A nanobody against a Paenibacillus STAS/SEC14 domain-containing protein

A phenylalanine in a short loop was the only aromatic residue at this site on the Paenibacillus STAS/SEC14 domain-containing protein. Most of the site lay on two helical stretches rich in charged and polar side chains. The binder was a 116-residue nanobody (VHH). All structures and effects described here came from computational prediction, and none was confirmed by experiment.

Target sequence: MSTANVLDKQKRIIEIKWIGLPKPEEVDRLTERVLLLRSEFSSPTFKVLVDMRESLVFSKESQARLVEHQRQLRDSGMSHAAIITQKALTTMQLKRSAREAGNDTESHFENADEALGFLQSQA

Starting nanobody: QVQLQESGGGLVQPGGSLRLSCAASGDVSSIINMGWYRQSPGKQRELVATITSRGHINHVYSVKGRFTISRENAKNAWYLQMNSLKPEDTGVYYCHAISRSSPSSWGQGTQVTVSS

The predicted pose of the binder on its target:
Amino acid sequence: MSTANVLDKQKRIIEIKWIGLPKPEEVDRLTERVLLLRSEFSSPTFKVLVDMRESLVFSKESQARLVEHQRQLRDSGMSHAAIITQKALTTMQLKRSAREAGNDTESHFENADEALGFLQSQA
Amino acid sequence: QVQLQESGGGLVQPGGSLRLSCAASGDVSSIINMGWYRQSPGKQRELVATITSRGHINHVYSVKGRFTISRENAKNAWYLQMNSLKPEDTGVYYCHAISRSSPSSWGQGTQVTVSS
């Protein structure tokens, strides 16, 4: 089951873990969860650590919801997203979804510690 | 700084309707996202609906088809039209503004009570 939680309150980092093959409604519910968590930060911006290591390639229908997910996060002040993945197809799918959403905040990593360190170094 | 003031709450019977208003003042041109949230007794605050400055609207599953978020740019106001109200909708409703350049802002809330 995919999850979202506050990873670092002071640096305003929310962790998103995509697990398995999320259905379209699961993507939407995770978006609602992230927006709720984001609402508790007073800063204009927040950051997201996205762990894709246990995710399968999203279906066409779920990818459409992922585009909306990314659009809503960007429009809610997401300034940086660090994506953890080691799979080329998942990486390509995320980059396509980011382009469609107008989301230019992503940086991609294979190593979780590097991804987190990157986010912690951002304002 | 952005200041928010909710209004329009009250007591209503199940099946009834209410229209909540959120008036914004201060640095309103910096607002990029406006949302309605609610907190029911004994529960955590939850998202209800959002509308972005680009016009993208989202309603959570539990209110789809019953609630509608909208904005009136001329008045720097946002609305939540609530139809087919249920006792489960009872709670304090807050508007919340995300700004490009200012801290996020919460209103003080307006009580909605749905009871027979």

Numbering runs sequentially along each chain rather than following an antibody scheme. Every substitution was in the nanobody, and each variant was built on and compared with the incumbent, the best design up to that point.

N33→K, in CDR1, ranked far worse than the starting design. The asparagine had formed a hydrogen bond with the target's S76, whereas the lysine variant could not be docked with confidence. A long, charged side chain may have fitted poorly there.

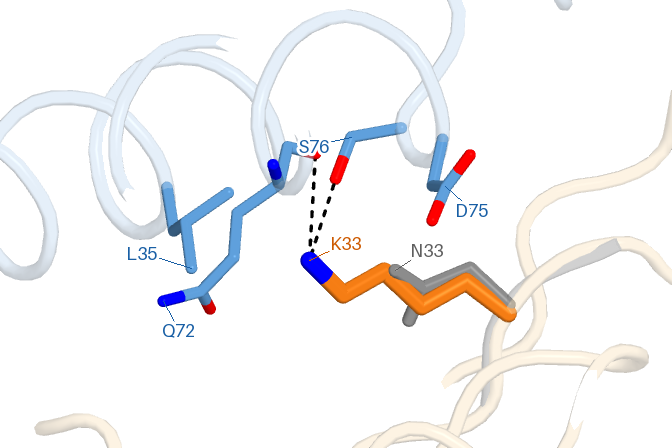
N33→K near target L35, Q72, D75 and S76, with the old side chain gray, the new one orange and target residues blue. These views use one predicted model apiece and draw its polar contacts as dashes; a bond that most other predictions lack is treated as absent in the text.

N33→F + R54→G was also predicted to bind far more weakly. Phenylalanine could not replace the side-chain hydrogen bond to target S76, and glycine removed a CDR2 positive charge near target R74. No reliable binding geometry emerged, leaving the share of each substitution unclear.

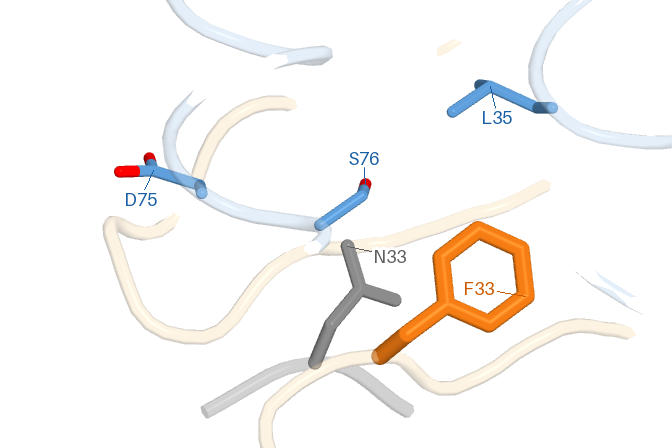
N33→F beside target L35, D75 and S76.

S104→T, in CDR3, ranked better and became the incumbent. Serine had rested against target S42 and hydrogen bonded to its backbone. Threonine kept the packing and the backbone-to-backbone bond, while its other hydrogen bond went to the backbone of target F41. Its branched side chain may have settled CDR3 more snugly against this loop.

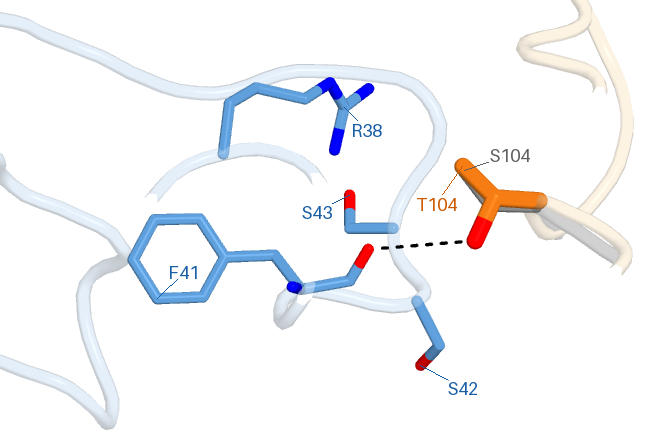
S104→T with target R38, F41, S42 and S43.

N33→L + S102→T was predicted to be very harmful. Leucine is close to asparagine in size but nonpolar, and it only grazed target D75 and S76, without the hydrogen bond. The nanobody's H56 also lost its packing on target R71. Position 102 in CDR3 merely brushed target P44 before and after, making the leucine the likelier cause.

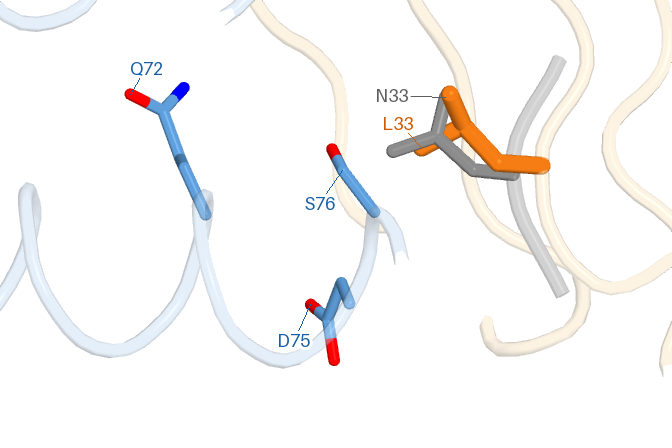
N33→L near target Q72, D75 and S76.

T52→V + R54→K, both in CDR2, ranked worse. Valine lay against target D75 as threonine had, but offered no hydroxyl to this acidic neighbor. In the incumbent, R54 formed a salt bridge with D75 despite the nearby positive charge of target R74, while lysine found no lasting partner. Either loss of polar character or contact could have mattered.

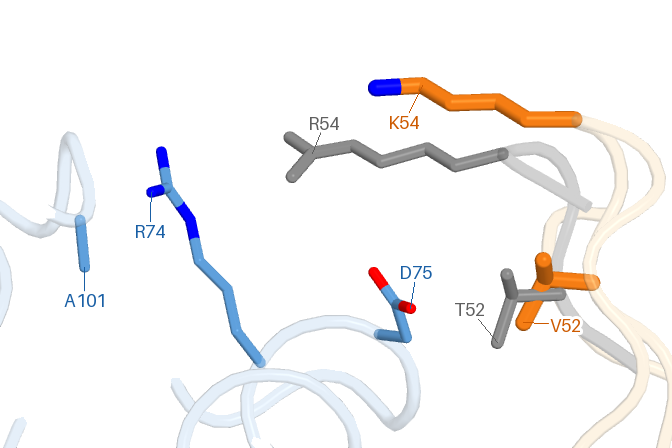
T52→V + R54→K with target R74, D75 and A101.

I98→V, in CDR3, was predicted to bind more weakly. Both side chains packed against target R38 and S76, so the contacts did not explain the drop. Valine is one carbon smaller and perhaps filled the space less well in this design.

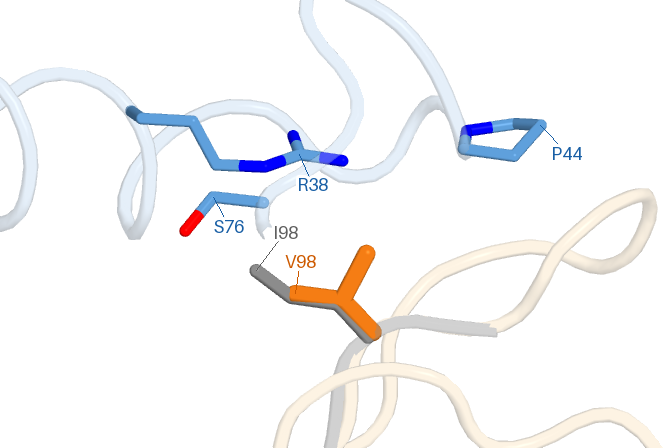
I98→V among target R38, P44 and S76.

S101→A was predicted to be harmless, though no help, and the incumbent stayed. Serine and alanine alike scarcely reached target P44, suggesting that this CDR3 hydroxyl contributed little.

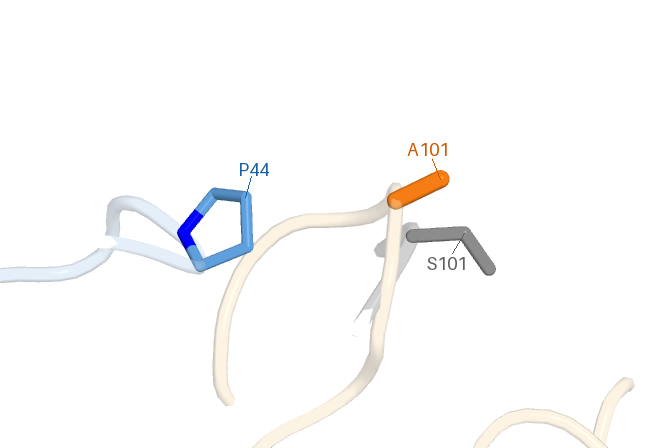
S101→A near target P44.

N58→F + T104→P was predicted to bind more tightly, and both substitutions were carried forward. In CDR2, asparagine had packed only against target Q72, whereas phenylalanine also covered target D28, T31 and E32. An aromatic ring can lie on the carbon portions of such polar side chains, here plausibly bridging the helices. Proline gave up the hydrogen bonds to the target loop and instead packed against S42 and S43. Elsewhere, the nanobody's I32 met target D75, while its T50 gained a hydrogen bond and its H56 a backbone hydrogen bond to target Q72. Neither substitution was tested alone.

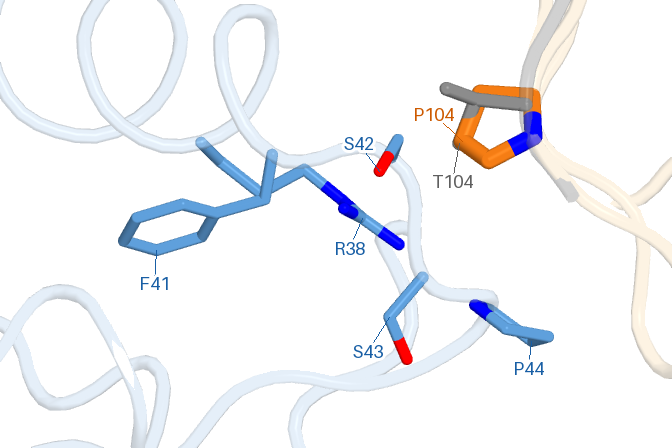
T104→P with target R38, F41, S42, S43 and P44.

I32→E + T50→P ranked far below the new incumbent. In CDR1, glutamate lost isoleucine's packing on target D75, possibly because the acids repelled each other. In CDR2, proline lost threonine's hydrogen bond to target Q72 and may have distorted the strand. The nanobody's Y61 gained a backbone hydrogen bond to target E32 and its K64 moved away from the like-charged target R65, but these shifts did not compensate.

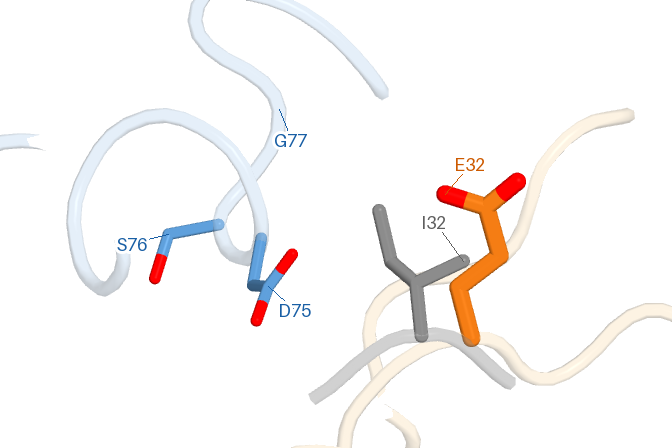
I32→E beside target D75, S76 and G77.

T50→K + H56→N, both in CDR2, was predicted to bind much worse. Lysine lay against target L35 instead of hydrogen bonding to Q72. Asparagine kept neither histidine's packing on target R71 nor its backbone hydrogen bond to Q72, making only glancing contact along that helix. The nanobody's N33 gained a bond to the backbone of target D75, but the looser hold around Q72 probably outweighed it.

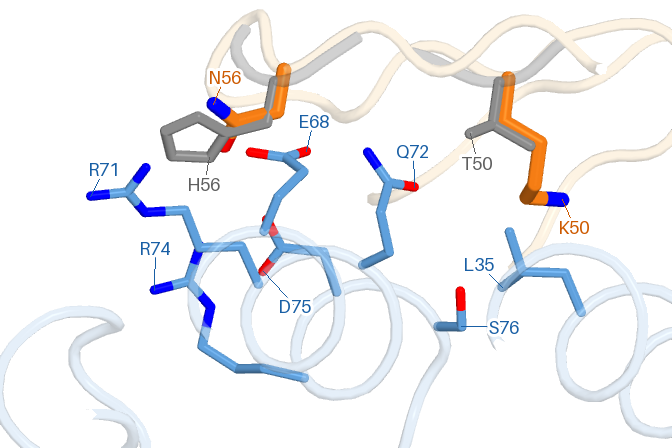
T50→K + H56→N with target L35, E68, R71, Q72, R74, D75 and S76.

H96→G, in CDR3, was predicted to be harmful. Histidine had packed against target S39, and glycine, with no side chain, made no persistent contact. The nanobody's P104 also slipped off target S43, while its I32 and P103 picked up target S76 and S42 respectively. The ring may have both covered S39 and supported the shape of CDR3.

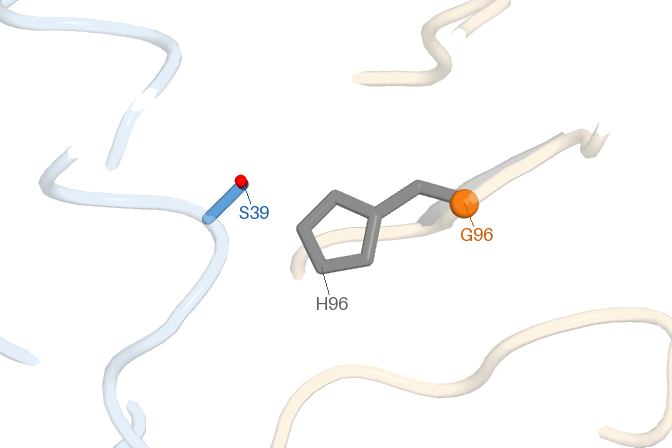
H96→G opposite target S39.

F58→W + S102→A ranked worse. Tryptophan kept all of phenylalanine's partners, reached target E68 and hydrogen bonded to target E32, but the nanobody's H56 lost its backbone hydrogen bond to target Q72. Position 102 stayed marginal to target P44. The larger ring may have nudged CDR2 out of place, in which case the extra contacts came at a net cost.

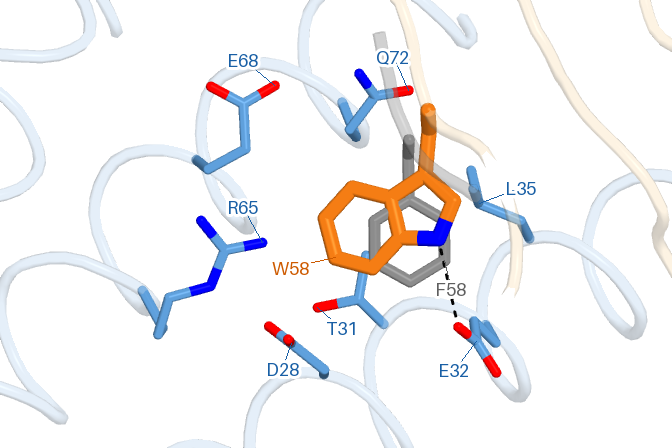
F58→W with target D28, T31, E32, L35, R65, E68 and Q72.

S102→W left the ranking about level and was not kept. Even this bulky side chain only skimmed target P44, as serine had. The position appeared tolerant, which supported the inference that the earlier losses involving it came from the accompanying substitutions.

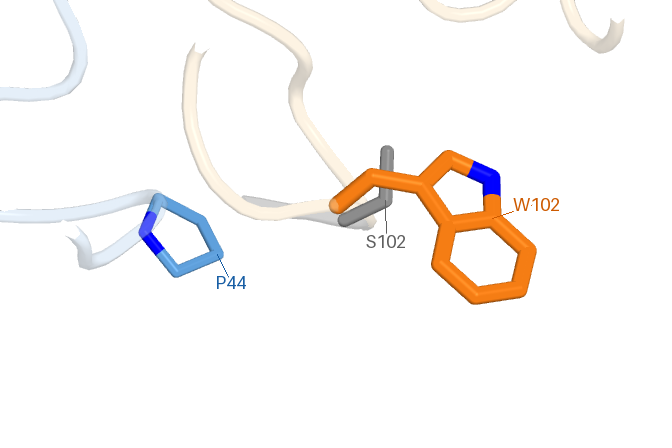
S102→W near target P44.

I98→V + P104→S was predicted to bind about as well as the incumbent, which stayed. Valine again kept the packing on target R38 and S76. Serine gave up proline's contact with target S43 but restored hydrogen bonds to the backbone of F41 and S42. Since valine alone had ranked worse earlier, either serine offset it or it mattered less in this background. Proline was apparently not essential, hinting that F58 supplied much of their joint gain.

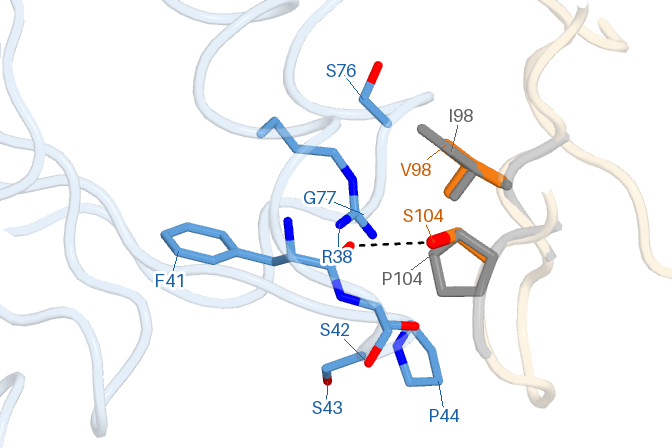
I98→V + P104→S with target R38, F41, S42, S43, P44, S76 and G77.

N33→R + R100→Y was predicted to bind far worse. Arginine kept a hydrogen bond to target S76 and added packing there, but the nanobody's H56 lost its backbone hydrogen bond to target Q72. Position 100 in CDR3 hardly met target P44 in either form. If position 33 was responsible, bonding to S76 was not enough, and the side chain also had to be compact.

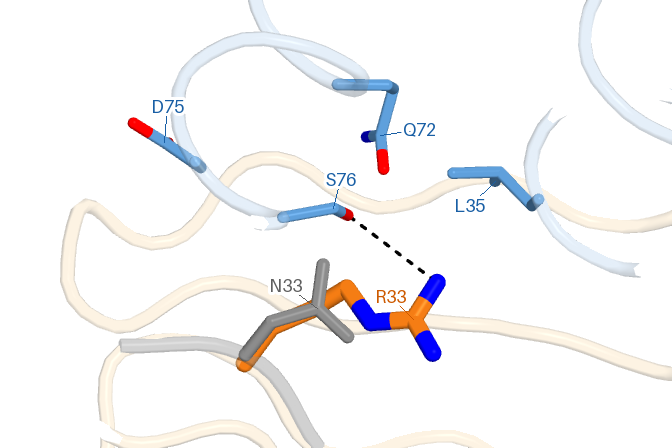
N33→R with target L35, Q72, D75 and S76.

N33→H + F58→R ranked far worse. Histidine packed against target D75 and S76 without asparagine's hydrogen bond. Arginine formed salt bridges with target D28 and E32 and still touched T31, but lost Q72 and came close to the positive R65. The nanobody's I32 left target D75, and its H56 lost the backbone bond to Q72. Its H96 gained a bond to the backbone of target S39, and its K64 moved clear of R65. The favorable charge pairs did not rescue the variant, although either substitution could have caused the loss.

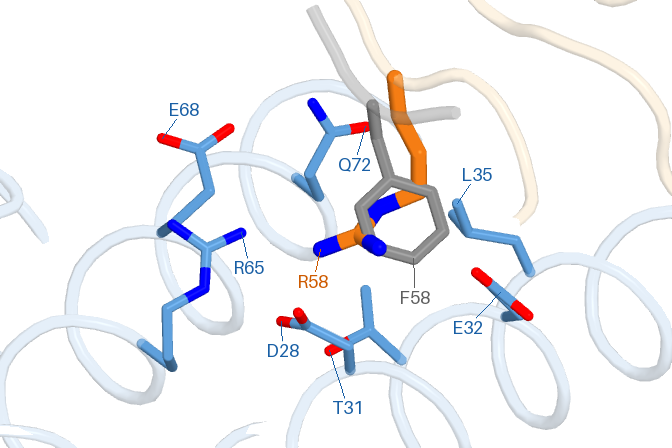
F58→R with target D28, T31, E32, L35, R65, E68 and Q72.

I32→Y + S99→R was predicted to bind more weakly. Tyrosine kept the packing on target D75 and added a hydrogen bond to it, while position 99 in CDR3 remained at the fringe of target P44. The contacts offered no clear reason for the decline.

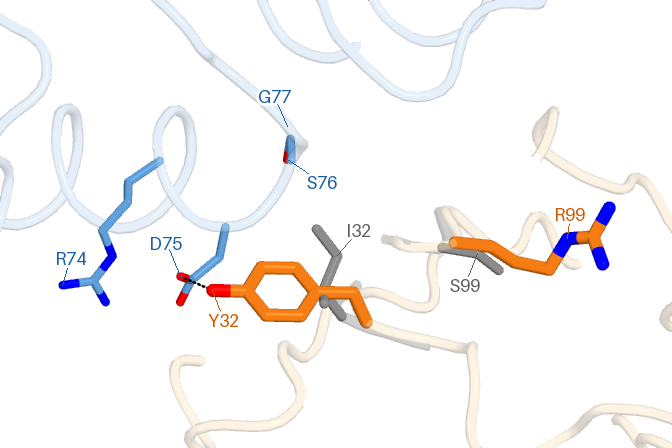
I32→Y + S99→R with target R74, D75, S76 and G77.

The best design overall was the N58→F + T104→P variant, which differed from the start only by N58→F + S104→P. It ranked far better than the starting nanobody, and its interface was predicted with confidence.

Final nanobody: QVQLQESGGGLVQPGGSLRLSCAASGDVSSIINMGWYRQSPGKQRELVATITSRGHIFHVYSVKGRFTISRENAKNAWYLQMNSLKPEDTGVYYCHAISRSSPPSWGQGTQVTVSS

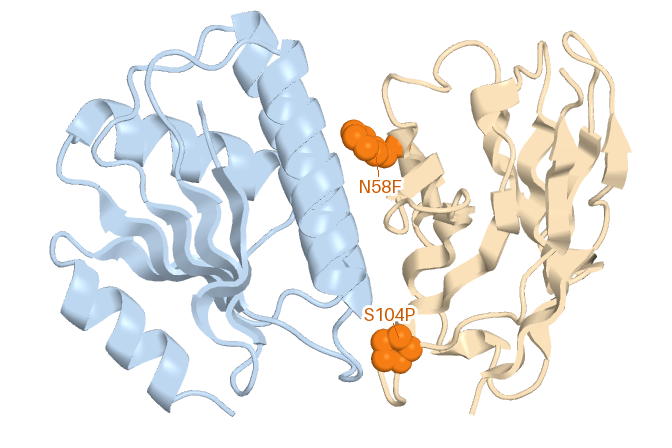
The final complex, with the target pale blue, the nanobody pale orange and side chains that differ from the start as orange spheres.

The predictions favored a compact, polar asparagine at nanobody position 33, bonded to target S76, and every variant that replaced it ranked far worse. They favored phenylalanine at 58, spanning target D28, T31, E32 and Q72, over variants carrying tryptophan or arginine. Around target R71, Q72 and D75, the preferred set was hydrophobic I32, hydroxyl-bearing T50 and T52, R54 and the ring of H56, though these were only tested in paired substitutions. The nanobody's framework residues Y37, L47, V60 and W106 packed along target E32, L35, L36 and S39 and were never varied.

In CDR3, the predictions favored histidine at 96 against target S39 and, less firmly, isoleucine at 98 against target R38 and S76. Position 104 suited a small residue that either hydrogen bonded to the target's F41 to S43 loop or packed against it, while positions 101 and 102 offered no gain. The changes to avoid were long or nonpolar side chains at 33, glycine at 96 and, by inference, an acid facing target D75 or anything that loosened CDR2 from target Q72, even when it brought new hydrogen bonds or salt bridges.